The target is a PilZ domain-containing protein from unclassified Candidatus Rokubacteria.

Target sequence: MEEKRKHPRARVYWDVTVWKVSVEDETGTQWDGETVDLSPGGVKVRFAGTLEPGTQVTLIFAPPDGGPIISARASVVRRDARGHSFAFAALSYADYVRLQKMVKART

Starting minibinder: MKKFTEKERLAIILQEVIFEVGEATGGREEYKKLAVKANHKAQEKMSLKEIRKAIKKYKKLLKEALQ

Backbone model:
């Protein structure tokens, strides 16, 4: 058993906004993307941008039930042909649970 | 184009500026918790005016921390 089985990634497609925030001018670059997979520690996202490892972004998920958005601060771990792998850096436990429920409801 | 409200946008900006203050001052864990809490409070309990005032406050702190 490979160590990845301790934290299996769910293969789901979910809409997500990737936002590299510029706090000075309160803007930044946004991309619309979708999840490729999700695990307790991170997410792989497919979108039309290219970010270097270590780059910090905010990932924003809009729940289908119209509830509050879920936002997560994350850093780029790596990228490949399927997308960018992000490690979550700041996400409340309550929002993590909400995100997991949203992802599992789609599978 | 983005699909979230002005309040949601400002709440995320507030979170990000607080996180950057934590990075700049070395208080990362305390400011990380504050940033997440501030985002939720902004979305749930604050007016747009209050959120903008908070952003301005933390941007001043960030500027001072970076000097």
């Amino acid at each position: 058993m490979e160590e990845k089985r301790k934290h299996p990634r769910a293969r789901v497609y979910w809409d997500v906004t990737v936002w590299k925030v510029s706090v000075e001018d309160e803007t930044g670059t946004q991309w619309d993307g979708e999840t490729v997979d999700l695990s307790p520690g991170g997410v792989k996202v497919r979108f039309a941008g290219t970010l270097e490892p270590g780059t910090q972004v905010t990932l924003i998920f809009a729940p289908p039930d119209g509830g509050p958005i879920i936002s997560a601060r994350a850093s780029v771990v790596r990228r490949d042909a399927r997308g960018h792998s992000f490690a979550f850096a700041a996400l409340s436990y309550a929002d993590y649970v909400r995100l997991q429920k949203m992802v599992k409801a789609r599978t | 184009m983005k699909k979230f409200t002005e309040k949601e946008r400002l709440a995320i900006i507030l979170q990000e500026v607080i996180f950057e203050v934590g990075e700049a001052t070395g208080g990362r864990e305390e400011y990380k918790k504050l940033a997440v809490k501030a985002n939720h409070k902004a979305q749930e309990k604050m007016s747009l005016k209050e959120i903008r005032k908070a952003i301005k406050k933390y941007k001043k702190l960030l500027k001072e921390a970076l000097q």

Nothing was measured at the bench; all structures and effects on binding are model predictions.

The first variant changed binder Ile13 to Lys in helix 1, where isoleucine lay against target Trp19 and Glu26. Its predicted hold was much weaker than that of the starting design, which remained the running best. Lysine hydrogen-bonded to the target backbone at Ser22 and Asp25 but left Trp19, and binder Phe4, Val17 and Glu20 lost contacts. Polar bonds apparently could not replace nonpolar packing.

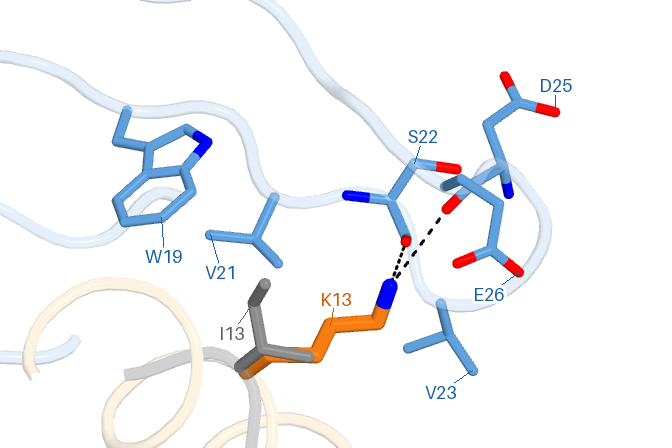
Ile13 to Lys near target Trp19, Ser22, Asp25 and Glu26, with the old side chain gray, the new one orange and target residues blue. Here and below, any dashes link polar atoms that lie close in one sampled model; only those that persist from model to model count as bonds in the text.

Next came Ile12 to Lys, at a helix 1 residue nestled among target Trp19, Thr58, Ile60 and Ile69. The modeled effect was a far looser hold, and the change was dropped. No reliable bound structure emerged, plausibly because this largely hydrophobic patch could not accommodate a charge.

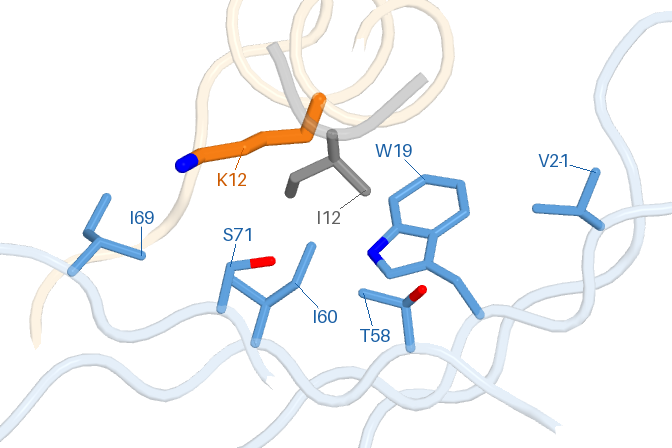
Ile12 to Lys among target Trp19, Thr58, Ile60 and Ile69.

In helix 2, binder Val36, which grazed target Ala90 and Ser92, was changed to Ile. This appeared to leave predicted binding about the same, and valine stayed. Isoleucine settled against Ser92, but the extra methyl group seemed to add little.

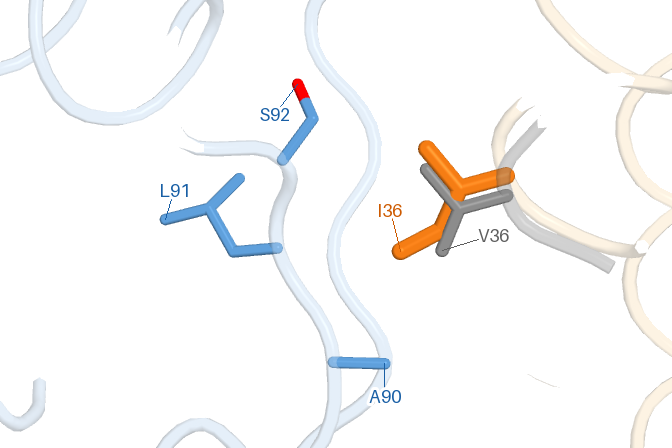
Val36 to Ile beside target Ala90 and Ser92.

Phe19 to Arg replaced a helix 1 ring that rested against target Arg73. The variant's computed grip loosened, so it was set aside. Arginine still touched Arg73 but brought like charges together, and binder Lys32 lost its hydrogen bond to the target's Ala89 backbone. Losing the ring probably mattered, perhaps compounded by repulsion.

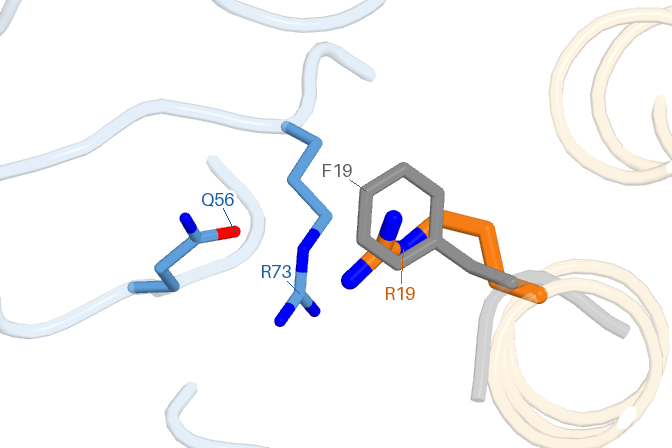
Phe19 to Arg near target Gln56 and Arg73.

Ile55 to Leu altered a helix 3 residue that only brushed target Glu26. The model expected essentially unaltered binding, and the starting design stood. Leucine was equally peripheral, which likely explained the indifference, although binder Phe4 lost contact with target Trp19.

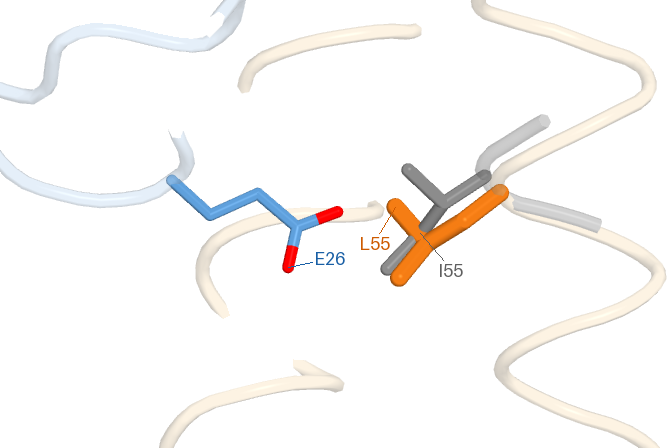
Ile55 to Leu near target Glu26.

Lys2 to Arg fell in the binder's N-terminal loop, where lysine had no consistent target contact. The change was predicted to enhance affinity, and this variant became the running best. Arginine kept the positive charge and just reached target Ala62, too faint a contact to explain the gain.

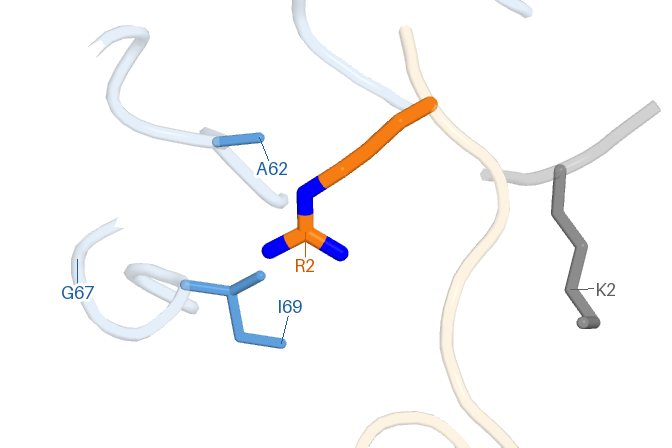
Lys2 to Arg near target Ala62 and Ile69, with the old binder superimposed on the new pose.

With Arg2 in place, Gln15 was changed to Arg in helix 1, where glutamine hydrogen-bonded to target Ser71. The predicted hold was weaker, and glutamine was retained. Arginine bonded to both the side chain and backbone of Ser71, but binder Asn39 and His40 lost hydrogen bonds to target Ser71 and Asp95, and binder Phe19 left target Ala90. The longer side chain may have displaced its neighbors.

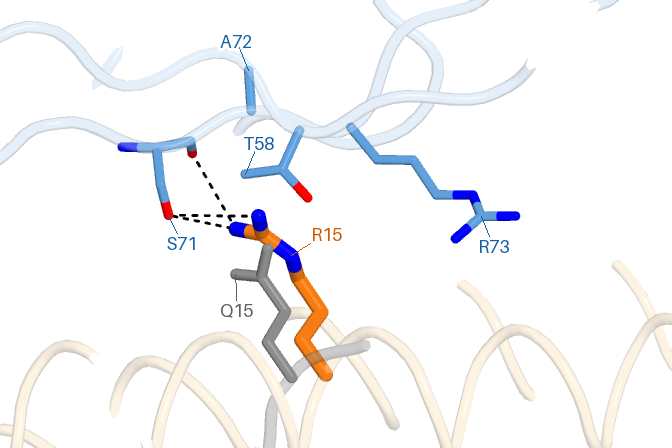
Gln15 to Arg beside target Ser71 and Arg73.

Arg9 to Tyr concerned a helix 1 residue that leaned on target Trp19 and hydrogen-bonded to the target's Glu26 backbone. The modeled hold was neither clearly tighter nor looser, so arginine stayed. Tyrosine reproduced both interactions, suggesting that reach and a hydrogen-bond donor mattered more than charge.

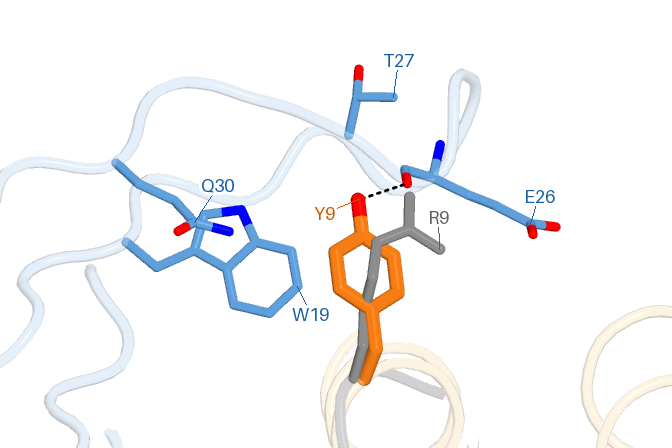
Arg9 to Tyr beside target Trp19 and Glu26.

Binder Arg2, in light contact with target Ala62, was then changed to Leu. In the model this impaired binding, and Arg2 was kept. Leucine lay against target Val16, Thr17, Ile60 and Ala62, so the broader contact offered no explanation for the decline.

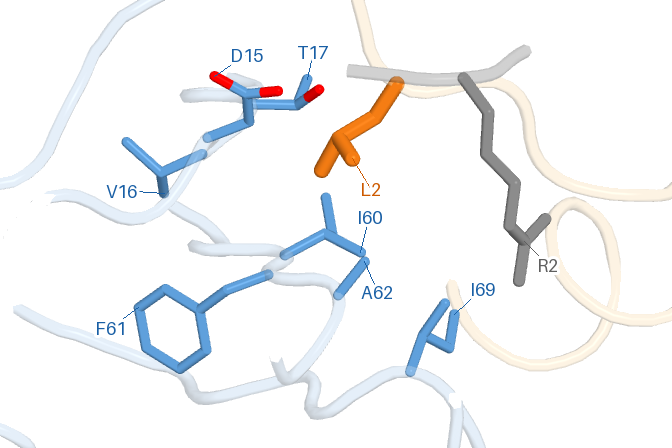
Arg2 to Leu near target Val16, Thr17, Ile60 and Ala62.

Gln43 to Leu changed a helix 2 residue resting against target Ile69. The predicted grip tightened, and this variant, carrying Arg2 and Leu43, became the running best. Leucine kept the contact and probably matched the nonpolar Ile69 better than an amide had. The gain came despite binder Glu20 losing a salt bridge to target Arg73 and binder Asn39 its hydrogen bond to target Ser71.

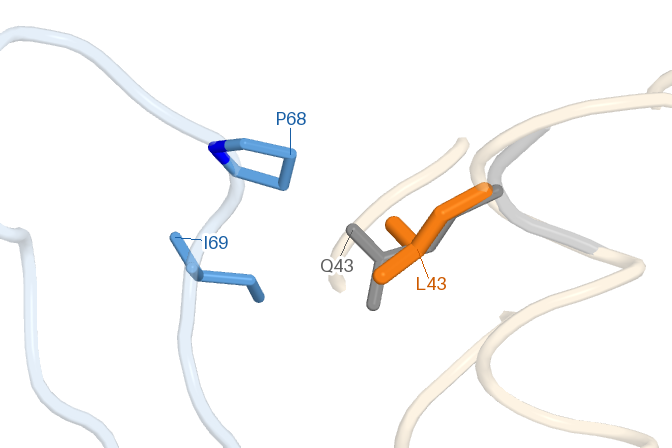
Gln43 to Leu beside target Pro68 and Ile69.

Phe19 to Glu removed the binder ring then touching target Arg73 and Ala90. The model expected diminished binding, and the change was discarded. Glutamate touched Arg73 without forming a salt bridge and left Ala90. Binder Gln15 and Glu16 gained contacts, but Lys32 again lost its backbone bond. With either charge faring worse, the ring itself seemed important.

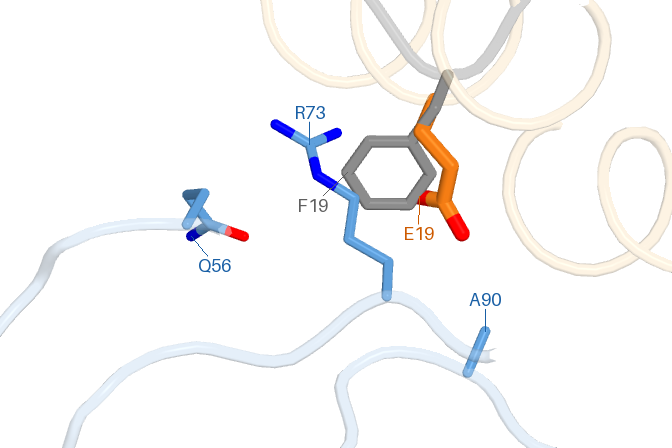
Phe19 to Glu near target Arg73 and Ala90.

Ile12 to Tyr returned to the binder residue surrounded by target Trp19, Thr58, Ile60 and Ile69. The change was predicted to reduce affinity sharply and was not kept. Tyrosine retained only Thr58 and Ile60. Despite gains elsewhere, binder Glu8, Ile13 and Glu16 lost interactions with target Ile69, Trp19 and Thr58, respectively. Taken with the lysine result, this suggested a site suited to a compact, nonpolar side chain.

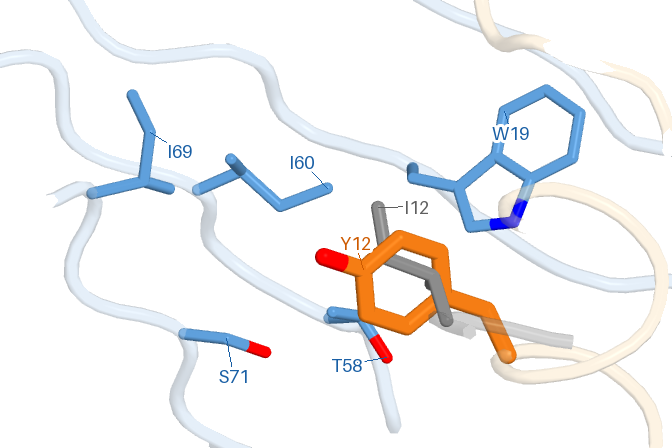
Ile12 to Tyr among target Trp19, Thr58, Ile60 and Ile69.

Glu8 to Lys reversed the charge of a helix 1 residue lying against target Ile69. The predicted hold was much weaker, and glutamate stayed. Lysine only skimmed Ile69, while binder Phe4, Ile12 and Glu16 lost interactions with target Thr17, Ile69 and Thr58, respectively. Helix 1 may have shifted, though the contacts did not reveal why charge would matter.

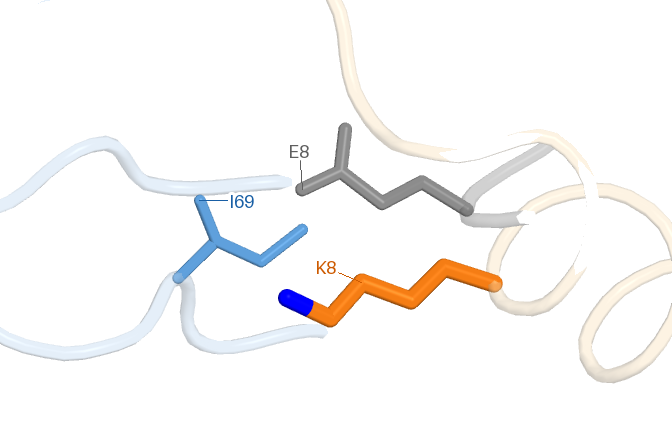
Glu8 to Lys beside target Ile69.

Leu43 to Met exchanged the helix 2 side chain contacting target Ile69. The computed hold was far looser, so leucine remained. Methionine still touched Ile69, but binder Ile12 no longer did. Nonpolar character alone seemed insufficient; leucine's branched shape may have let both binder residues fit around Ile69.

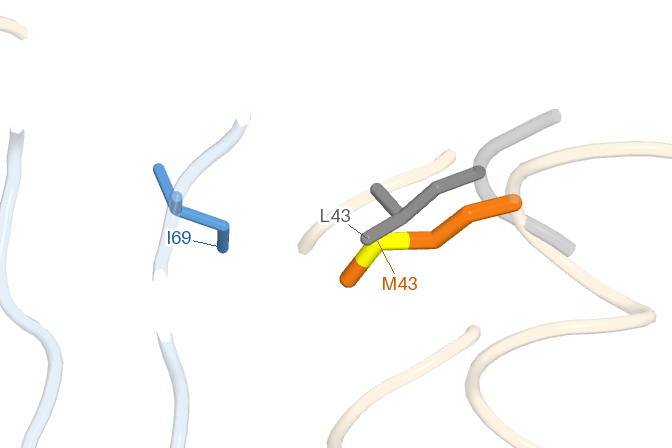
Leu43 to Met beside target Ile69.

Phe19 to Asp placed a short acid where the binder's ring met target Arg73 and Ala90. This appeared to impair modeled binding severely, and phenylalanine was retained. The model could not place the variant with confidence. Aspartate presumably supplied even less of the ring's packing surface than glutamate or arginine had.

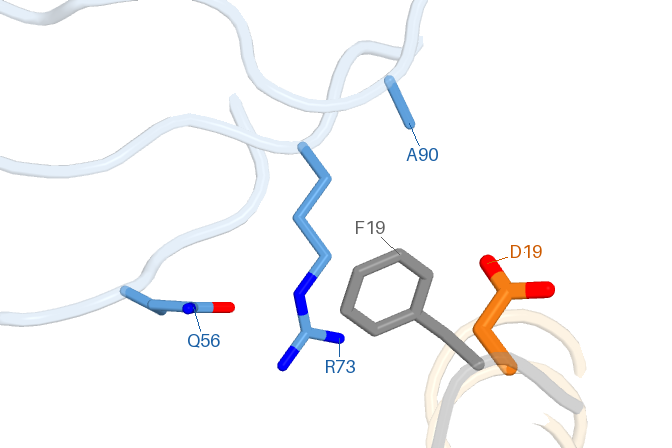
Phe19 to Asp near target Arg73 and Ala90.

Glu20 to Gln neutralized a helix 1 residue touching target Val23. The predicted grip tightened, and this variant became the running best, with Gln20 joining Arg2 and Leu43. Glutamine kept the contact, while binder Glu16 gained one with Val23 and lost its hydrogen bond to target Thr58. A neutral amide was probably easier to hold against valine, in a loop that also carried the target's acidic Glu24 and Glu26.

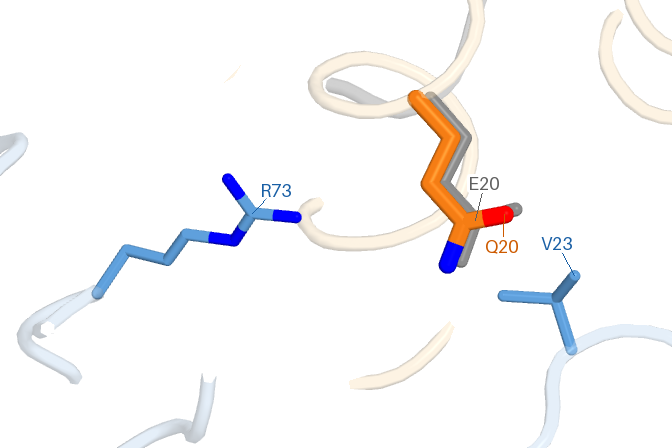
Glu20 to Gln near target Val23 and Arg73.

Ile13 to His revisited the binder residue against target Trp19 and Glu26. The model expected greatly diminished binding, and isoleucine stayed. Histidine hydrogen-bonded to the target backbone at Ser22, Val23 and Asp25 but left Trp19. Although other contacts formed, binder Ile12 lost target Thr58, and binder Glu16 and Val17 lost target Val23. Like lysine, histidine seemed to trade valuable packing for polar bonds to the loop.

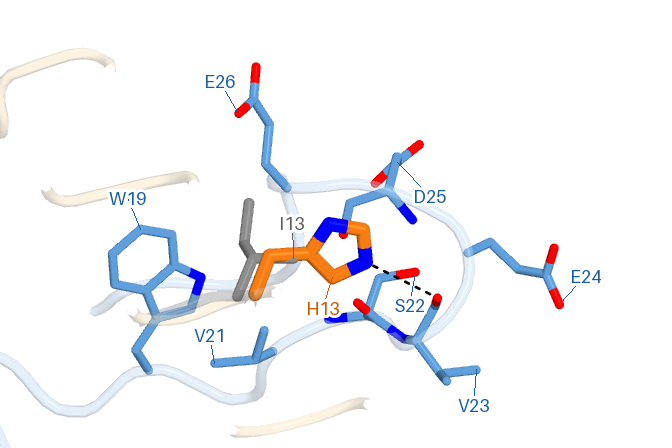
Ile13 to His near target Trp19, Ser22, Val23 and Asp25.

Gln15 to Arg was tried on the updated binder, where glutamine only grazed target Thr58 and Ser71. It was predicted to reduce affinity greatly and was not adopted. Arginine again bonded to Ser71, and binder His40 again lost target Asp95. This time binder Ile12 and Leu43 also lost target Ile69, which may explain the heavier penalty.

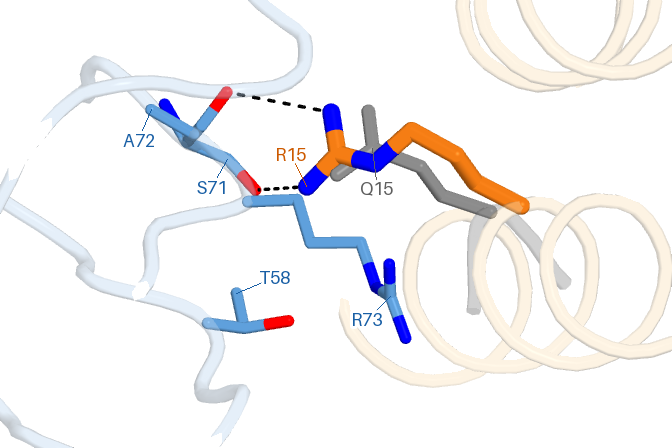
Gln15 to Arg beside target Thr58 and Ser71.

The best design overall combined Lys2 to Arg, Gln43 to Leu and Glu20 to Gln. It was predicted to bind far better than the starting design, with a confidently modeled interface.

Final sequence: MRKFTEKERLAIILQEVIFQVGEATGGREEYKKLAVKANHKALEKMSLKEIRKAIKKYKKLLKEALQ

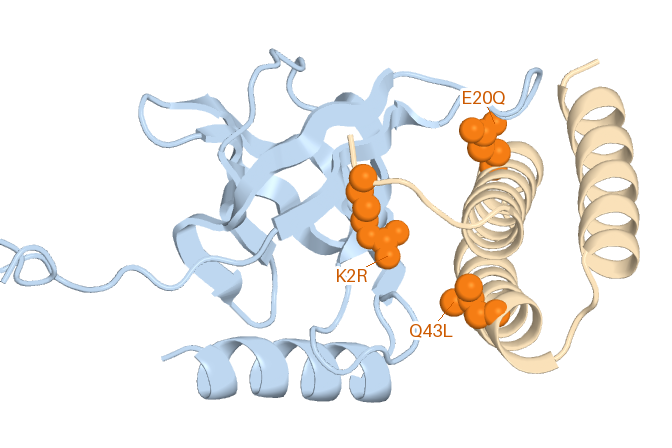
The final complex, with the target pale blue, the binder pale orange and the changed side chains as orange spheres.

Overall, the predictions favored a branched, nonpolar core on the binder: Ile12 among target Trp19, Thr58, Ile60 and Ile69, Ile13 against Trp19, and Leu43 against Ile69. Around it, they preferred binder Glu8 beside target Ile69, aromatic Phe19 against target Arg73 and Ala90, neutral Gln20 beside target Val23, and Arg2 in the binder's loop. Binder position 9 accepted arginine or tyrosine, and positions 36 and 55 tolerated conservative changes.

The final model also held salt bridges from binder Glu16 and Glu23 to target Arg73 and from binder Lys59 to target Glu26, plus hydrogen bonds from binder Lys32 and His40 to the target's Ala89 backbone and Asp95. None of these binder residues was varied.

On the binder, the predictions disfavored lysine or tyrosine at 12, polar replacements at 13, either charge at 19, lysine at 8, arginine at 15, leucine at 2 and methionine at 43. New hydrogen bonds were generally not favored when they came at the expense of packing around target Trp19 and Ile69.